# Fitting a nanobody to the helical face of a RelE/StbE toxin

The site on this target, a RelE/StbE family addiction module toxin from a Hyphomonadaceae bacterium, posed a problem of mixed chemistry. Its largely helical surface set aliphatic and aromatic side chains among acidic ones, so a binder had to cover nonpolar patches without stranding charges away from water. All structures and outcomes described here were predicted by a structural model, and none was verified by experiment.

Target sequence: MKILWLESAYLDLIGQIDFIATQNPNAAIGQLEVIENAVDNLSHFPEIGRPRRVASTRELIIQSSPLIVVYRYKPRKKVVQIIRVLHGKQNYPK

Starting nanobody: QVQLVESGGGLVQAGGSLRLSCAASGSISSLAIWGWYRQAPGKQRELVAAIFSKGRTVYADSVKGRFTLSRDNAKNTVYLQMNSLKPEDTAVYYCNVLNRGLYWGQGTQVTVSS

The two are predicted to dock like this:
Amino acid sequence: MKILWLESAYLDLIGQIDFIATQNPNAAIGQLEVIENAVDNLSHFPEIGRPRRVASTRELIIQSSPLIVVYRYKPRKKVVQIIRVLHGKQNYPK
Amino acid sequence: QVQLVESGGGLVQAGGSLRLSCAASGSISSLAIWGWYRQAPGKQRELVAAIFSKGRTVYADSVKGRFTLSRDNAKNTVYLQMNSLKPEDTAVYYCNVLNRGLYWGQGTQVTVSS
């Protein structure tokens, strides 16, 4: 299964990791590793995320992270598109 | 696509120095995050050092003060200067980069003899 990062998700991740690093650089690396492992798991189990109502998107809630991965699974193309990486306690458009 | 090639490993006596390089092929964003990891036989891969998009660095406690990570964006390359090497630094060293995906190199062996 191919993982494709949309530019929005890539920039989200960079911003979230950089913000954490200003406060705790070791924690920032830990979160990057957690996100890497979670996204890798989606390449094997693309439907484990919680479905959203519209646009065939899912939310991957990661127990050890405040970050939420929003993705779309396209089974006919064998692709998982990572759309956003959001902080679970931030106000964001839904 | 990004491919990473590590180089600069080898055999060195304790107290010596090595400089590892990791060069990327393909398009690398200036916002990319780079890391060095190592894995000794029978052990889990562990973080050695990372450099974030704005140039902040982080080091494993076991290498602080001895290892220095630097980045040359013009050459799409990061360097790990390893000074005061110890036998416990012996491992295969891997680089990675987060650049619209996470990419790993094949690794370079570092062996520190007593």

Residues are numbered sequentially along each chain, not by an antibody scheme. Each variant was made from the running best and compared with it. The starting nanobody, which first held that role, could not be placed on the target with confidence.

## I33G

With I33G in CDR1, the binder was expected to bind less tightly. Neither version had a reliable pose, so contacts could not explain the decline. Glycine removes a nonpolar side chain and loosens the backbone, and either might have mattered.

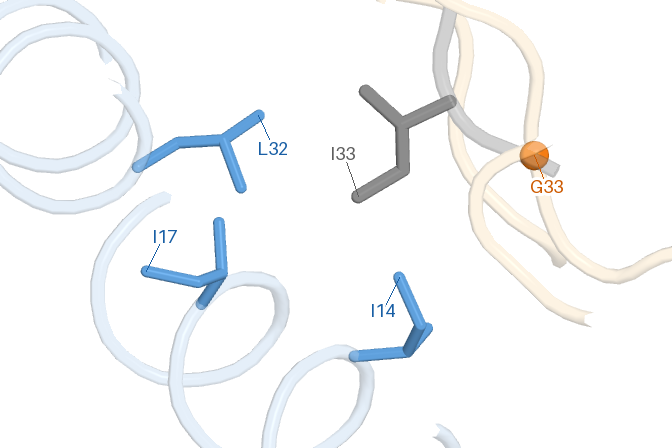
I33G near target Ile14, Ile17 and Leu32, with the old side chain in gray, the new one in orange and target residues in blue. Throughout, dashed lines are the polar contacts of just the one model drawn; a bond that most other predictions lack is treated as absent in the text.

## N99R

The CDR3 edit N99R left predicted affinity about level. Replacing a neutral amide with a long, positive side chain left the placement as uncertain as before, and the starting design remained the running best.

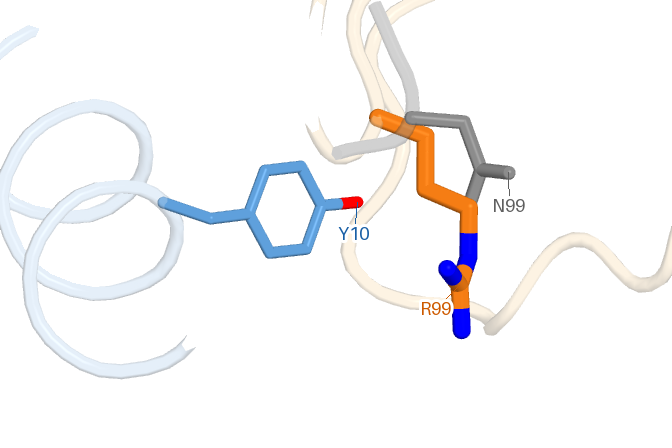
N99R beside target Tyr10.

## R56T

The effect of R56T in CDR2 was predicted to be strongly favorable for binding. A credible pose emerged, with the binder's Thr56 resting against target Pro25. A long, charged arginine may have obstructed the approach to this nonpolar ring, although the parent's uncertain pose left that unproven. This variant became the running best.

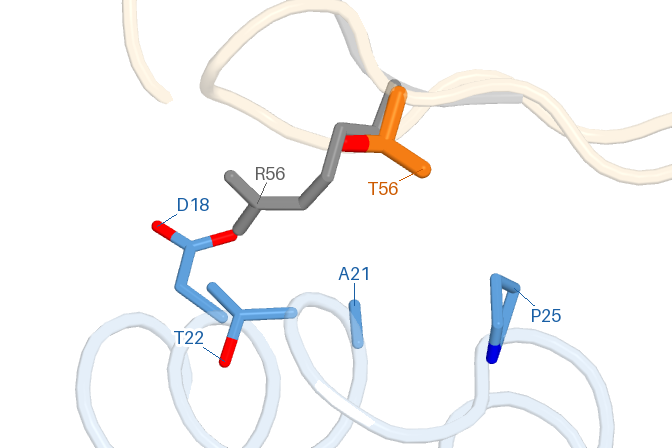
R56T with target Asp18, Ala21, Thr22 and Pro25.

## F52Q

F52Q, compared with the running best, was predicted to reduce affinity sharply. The binder's Phe52, in CDR2, had covered a hydrophobic patch made of target Ile17, Ala21, Pro25, Ala28 and Ile29. With glutamine, the complex no longer settled into a dependable arrangement. Those side chains offer an amide no hydrogen-bond partners, which probably made it a poor substitute for the ring.

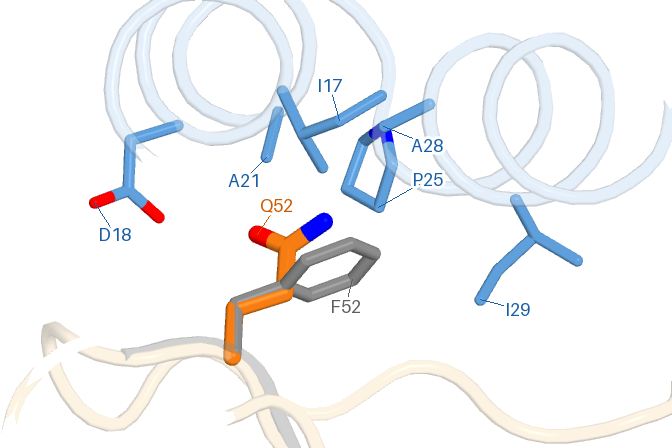
F52Q laid onto the earlier design's pose, among target Ile17, Ala21, Pro25, Ala28 and Ile29.

## L31M

Once L31M was made in CDR1, the modelled interaction weakened. The binder's Leu31 had only grazed target Tyr10, Leu11 and Ile14, whereas methionine lay more firmly against Ile14 alone. The contacts gave no clear reason for the loss, and leucine stayed.

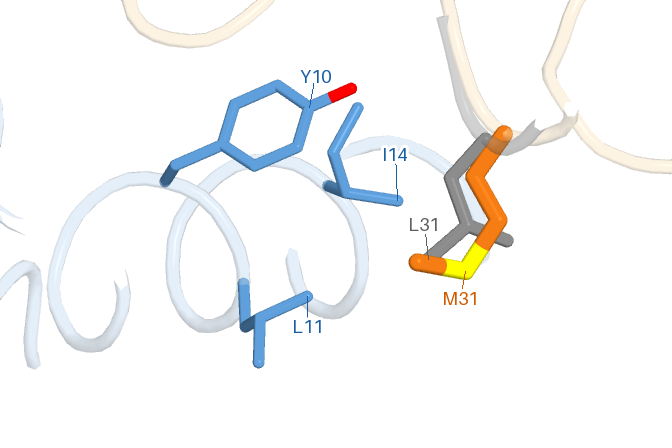
L31M near target Tyr10, Leu11 and Ile14.

## F52W

With F52W, the binder was expected to bind far less tightly. Tryptophan kept the aromatic character of Phe52, yet the well-defined pose over the target's Ile17 and Pro25 patch was lost. The larger indole probably did not fit the space that held a phenyl ring.

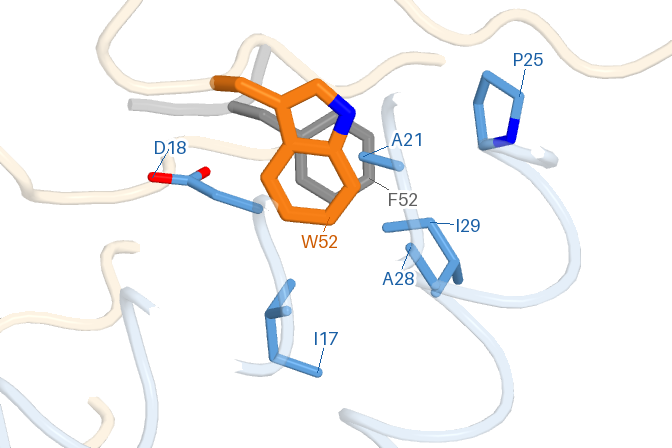
F52W laid onto the earlier design's pose, among target Ile17, Ala21, Pro25, Ala28 and Ile29.

## I33V and G101D

Together, I33V in CDR1 and G101D in CDR3 sent predicted affinity steeply down. The binder's Ile33 had leaned on target Ile14 and Ile17, and its Gly101 had brushed target Trp5. The variant could not be positioned reliably. Valine shortened a hydrophobic contact while aspartate added charge near an aromatic ring, but their separate costs were unknown.

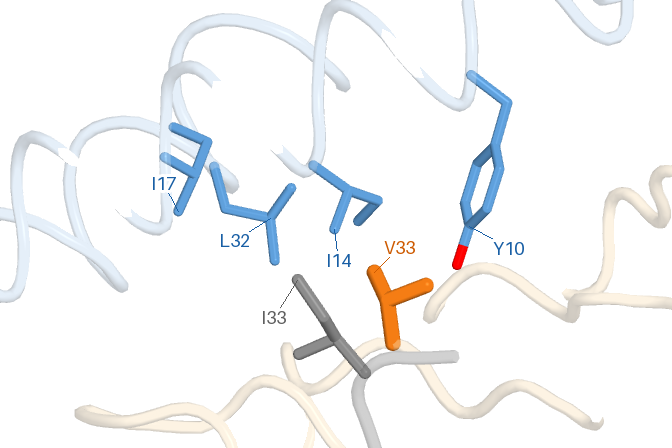
I33V with target Tyr10, Ile14, Ile17 and Leu32.

## F52R

F52R was computed to be highly unfavorable for binding. The phenyl ring's contacts with the target's nonpolar patch gave way to an unresolved pose. Burying arginine there would strip water from a charged group, a plausible reason for the loss.

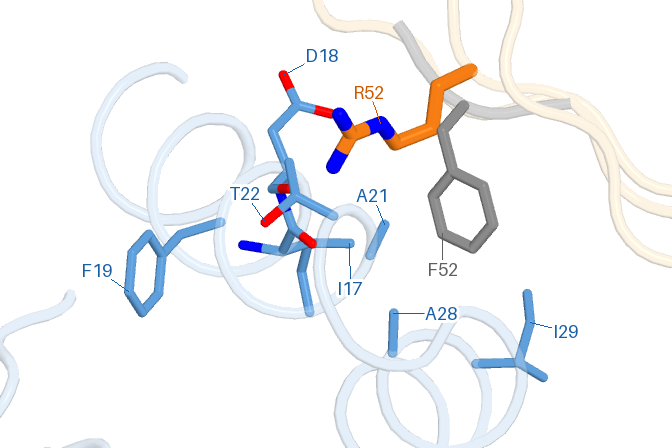
F52R laid onto the earlier design's pose, near target Ile17, Asp18, Ala21, Ala28 and Ile29.

## L102G

Relative to the running best, L102G in CDR3 was predicted to lower affinity. The binder's Leu102 had lain against target Glu36, where glycine held no lasting contact. Binder Leu31, Lys54 and Thr56 picked up contacts with target Ile14, Asp18 and Ala21, respectively. However, target Tyr10 lost both its contact with Ser29 and its hydrogen bond to the Leu98 backbone, and Ile33 left target Ile14. The leucine therefore seemed to help seat the neighboring loops.

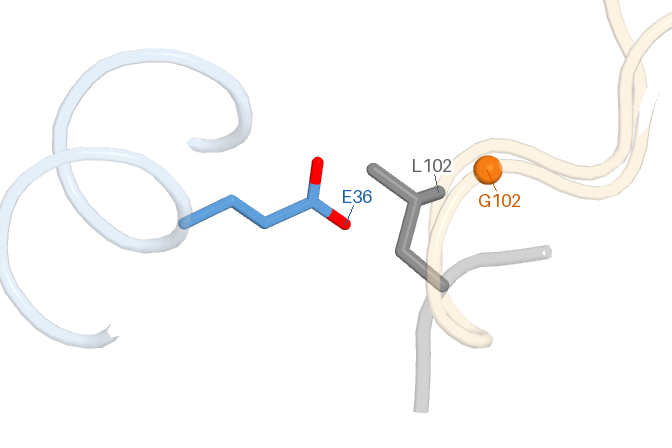
L102G beside target Glu36.

## I33Y

Once I33Y was made, the predicted interaction was badly undermined. Isoleucine had fitted against target Ile14 and Ile17, but tyrosine left no trustworthy pose. Taken with the earlier glycine result, this suggested that the position needed a nonpolar side chain of moderate size.

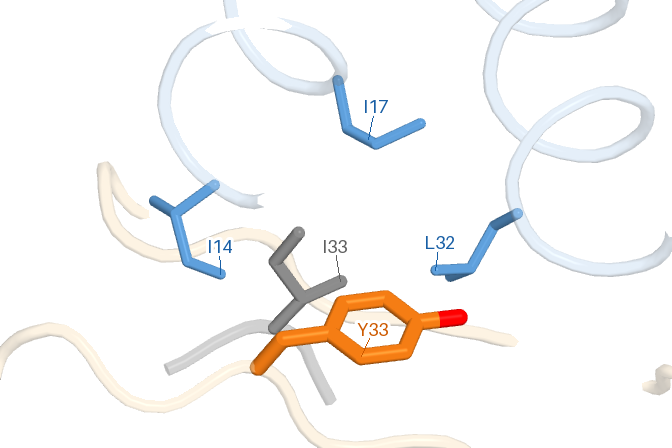
I33Y near target Ile14, Ile17 and Leu32.

## R100Y

With R100Y in CDR3, the binder was expected to bind more tightly. Its Arg100 had formed a salt bridge with target Glu7 and lain along Tyr10. Tyrosine gave up the charge pair but made contact with Trp5 as well as Glu7 and Tyr10, and binder Leu98 gained contact with target Leu32. A ring among the target's aromatic residues was apparently worth more than the salt bridge. The edit was carried forward alongside R56T.

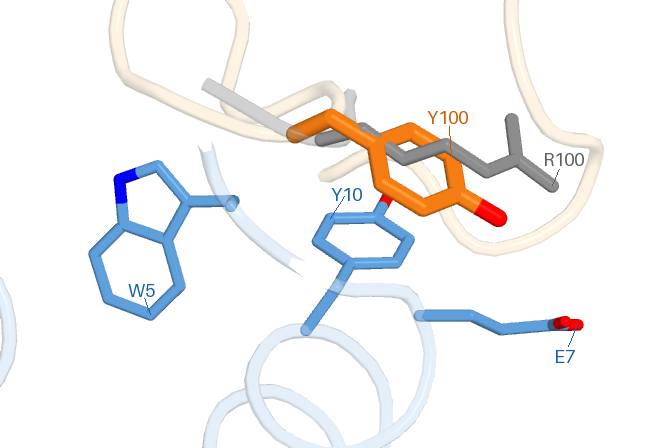
R100Y with target Trp5, Glu7 and Tyr10.

## F52L

Predicted affinity fell with F52L. Of the target patch that Phe52 had covered, leucine reached only Ile17, and the binder shifted. Its framework Tyr37 formed a hydrogen bond to target Glu36, while its Arg45 made a hydrogen bond to target Asn37 and a salt bridge with Asp40.

Meanwhile, binder Ser29, Ile33 and Ala50 lost their respective contacts with target Tyr10, Ile17 and Ile29. The new polar interactions evidently did not repay the lost packing, and Phe52 was retained.

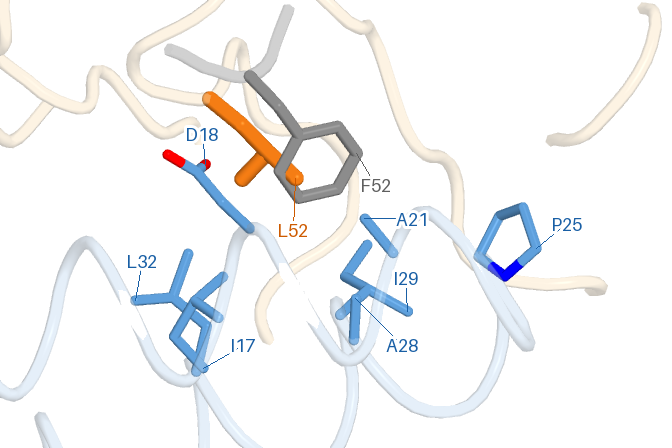
F52L among target Ile17, Ala21, Pro25, Ala28, Ile29 and Leu32.

## S53L and Y100I

The combination of S53L in CDR2 and Y100I in CDR3 was predicted to be very unfavorable for binding. The binder's Ser53 had hydrogen-bonded to target Asp18, and its Tyr100 had met Trp5, Glu7 and Tyr10. With a hydroxyl removed at one position and an aromatic ring at the other, the pose became uncertain. Either edit, or both, could have been responsible.

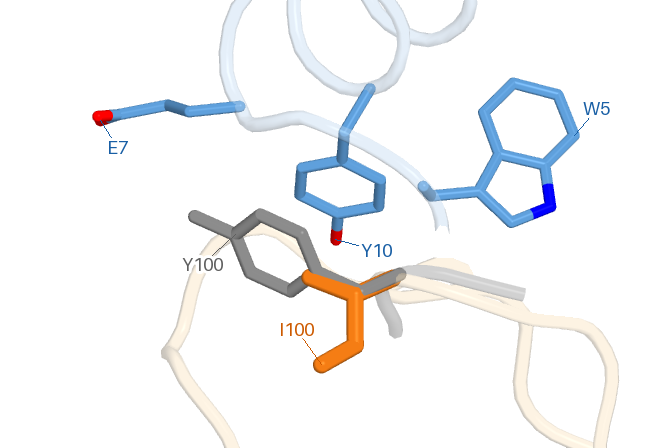
Y100I laid onto the earlier design's pose, beside target Trp5, Glu7 and Tyr10.

## N99D

N99D, set against the running best, was predicted to cut affinity severely. The binder's Asn99 had only skimmed target Tyr10, and aspartate made similarly faint contact with Tyr10 and Ile14. The damage appeared nearby: binder Ser29 left Tyr10, the Leu98 backbone lost its hydrogen bond to that residue, and Tyr100 left target Trp5. Since aspartate and asparagine are similar in shape, negative charge near an already acidic surface was the likely cause.

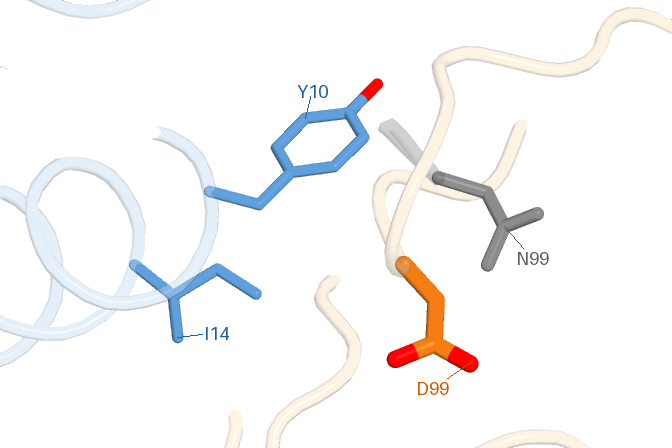
N99D near target Tyr10 and Ile14.

## S29L

Once S29L was introduced in CDR1, the computed interaction was greatly weakened. Leucine contacted target Tyr10 just as serine had, and binder Ser53 even gained a backbone hydrogen bond to target Asp18. The contacts did not account for so large a decline, and serine stayed.

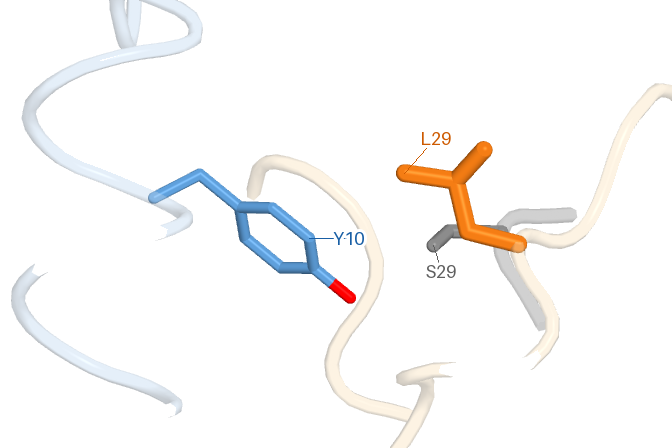
S29L beside target Tyr10.

## L98F and N99S

With L98F and N99S together in CDR3, tighter binding was expected. The binder's Leu98 had contacted target Leu13 and Leu32 and made a backbone hydrogen bond to Tyr10. Phenylalanine kept all of these and extended its packing to Trp5, Tyr10, Ile14 and Glu36. Ser99, like the asparagine before it, only brushed Tyr10.

Elsewhere, binder Leu31 gained a backbone hydrogen bond to target Tyr10, and Lys54 came against target Asp18. This variant alone could not divide the credit between its edits, and both entered the running best.

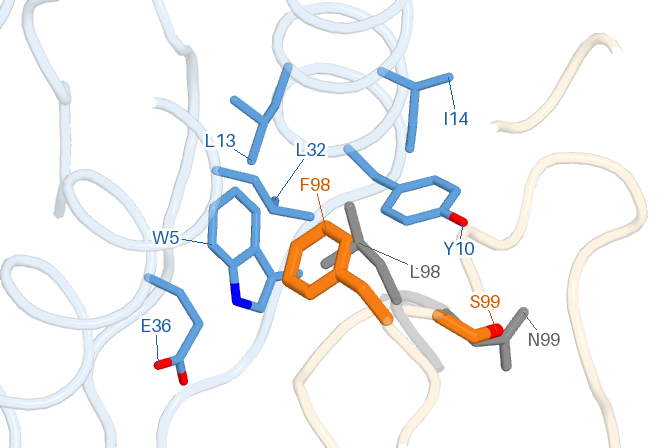
L98F and N99S with target Trp5, Tyr10, Leu13, Ile14, Leu32 and Glu36.

## L31Y

Predicted affinity stayed roughly flat with L31Y. Tyrosine preserved the backbone hydrogen bond to target Tyr10 and added contacts with Leu11 and Ile14, while binder Ser29 gained a hydrogen bond to Tyr10. As with methionine, closer contact with Ile14 from this position brought no benefit. The edit was not adopted.

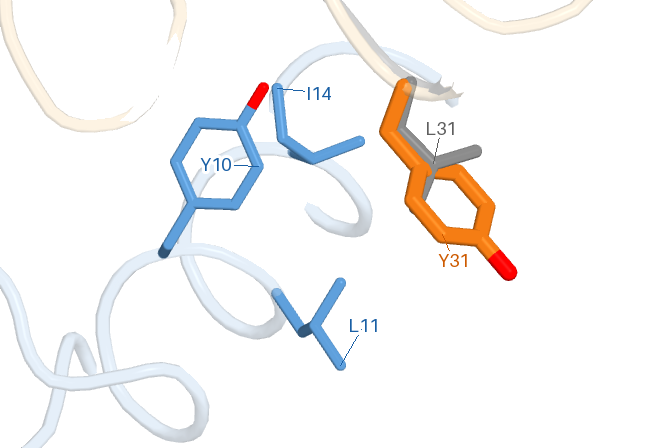
L31Y near target Tyr10, Leu11 and Ile14.

## F98L

The reversion F98L, with Ser99 left in place, was predicted to be unfavorable for binding. Leucine kept the backbone hydrogen bond to target Tyr10 but packed only against Leu13 and Leu32. Binder Ser29 gained a hydrogen bond to Tyr10, whereas Leu31 lost its own and Lys54 left target Asp18. This isolated a contribution from Phe98, probably through fuller filling of the space between the target's helices. Whether Ser99 also helped remained open.

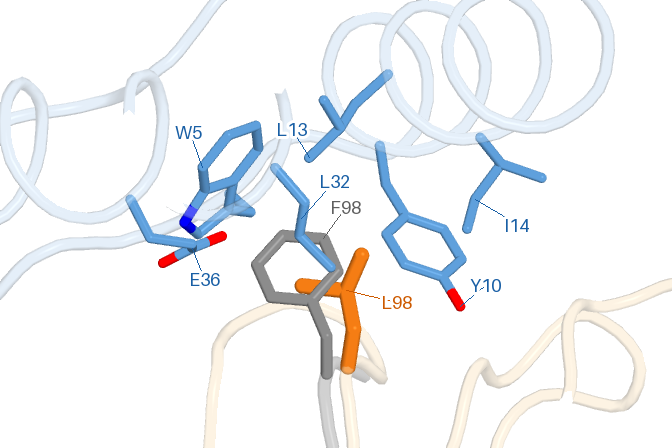
F98L among target Trp5, Tyr10, Leu13, Ile14, Leu32 and Glu36.

## K54H

Compared with the running best, K54H in CDR2 was predicted to preserve affinity. The binder's Lys54 had rested against target Asp18, and histidine kept that contact while adding a hydrogen bond. Such a bond may have done little more than replace one to water. Lysine was kept.

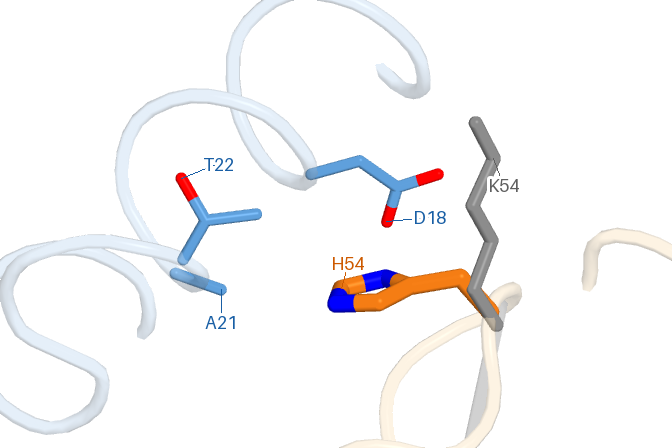
K54H with target Asp18, Ala21 and Thr22.

## The resulting design

The best design overall carried R56T, L98F, N99S and R100Y. It had a confidently modelled interface and was predicted to bind far better than the starting nanobody.

Final nanobody: QVQLVESGGGLVQAGGSLRLSCAASGSISSLAIWGWYRQAPGKQRELVAAIFSKGTTVYADSVKGRFTLSRDNAKNTVYLQMNSLKPEDTAVYYCNVFSYGLYWGQGTQVTVSS

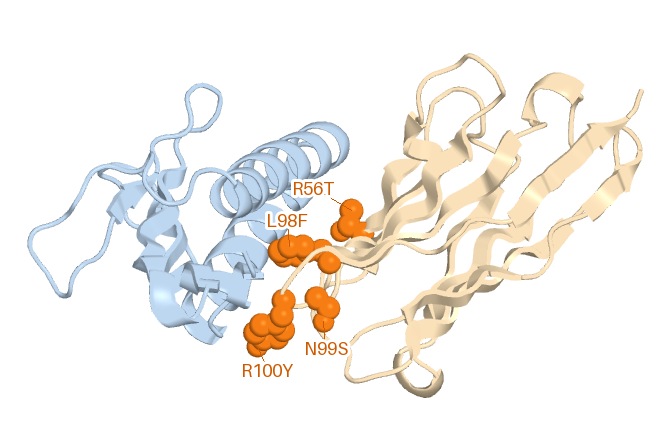
The whole final complex, with the target in pale blue, the binder in pale orange and side chains that differ from the start as orange spheres.

## What the predictions favored for this target

The predictions favored a hydrophobic interface with aromatic anchors in CDR2 and CDR3. Binder Phe52 covered target Ile17, Ala21, Pro25, Ala28 and Ile29, and every replacement tried, whether larger, smaller, polar or charged, fared worse. Binder Phe98 spanned target Trp5, Tyr10, Leu13, Ile14, Leu32 and Glu36. Next to it, Tyr100 was preferred to arginine despite the lost salt bridge.

Aliphatic binder residues completed the surface: Ile33 against target Ile14, Ile17 and Leu32, Leu102 against Glu36, Leu47 and Ala50 against Ile29, and Val58 against Pro25. The last three were never varied. Hydrogen bonds tied the backbones of binder residues 31 and 98 to target Tyr10, and binder Ser53 to target Asp18. Threonine was strongly favored over arginine at binder position 56, although it made no notable contact in the final complex.

The binder had some latitude at position 31, for leucine or tyrosine, and at 54, for lysine or histidine. The predictions argued against aspartate at 99, leucine at 29, methionine at 31, glycine or tyrosine at 33, and glycine at 102. Overall, they favored side chains sized to the target's nonpolar patches over additional polar contacts with its acidic residues.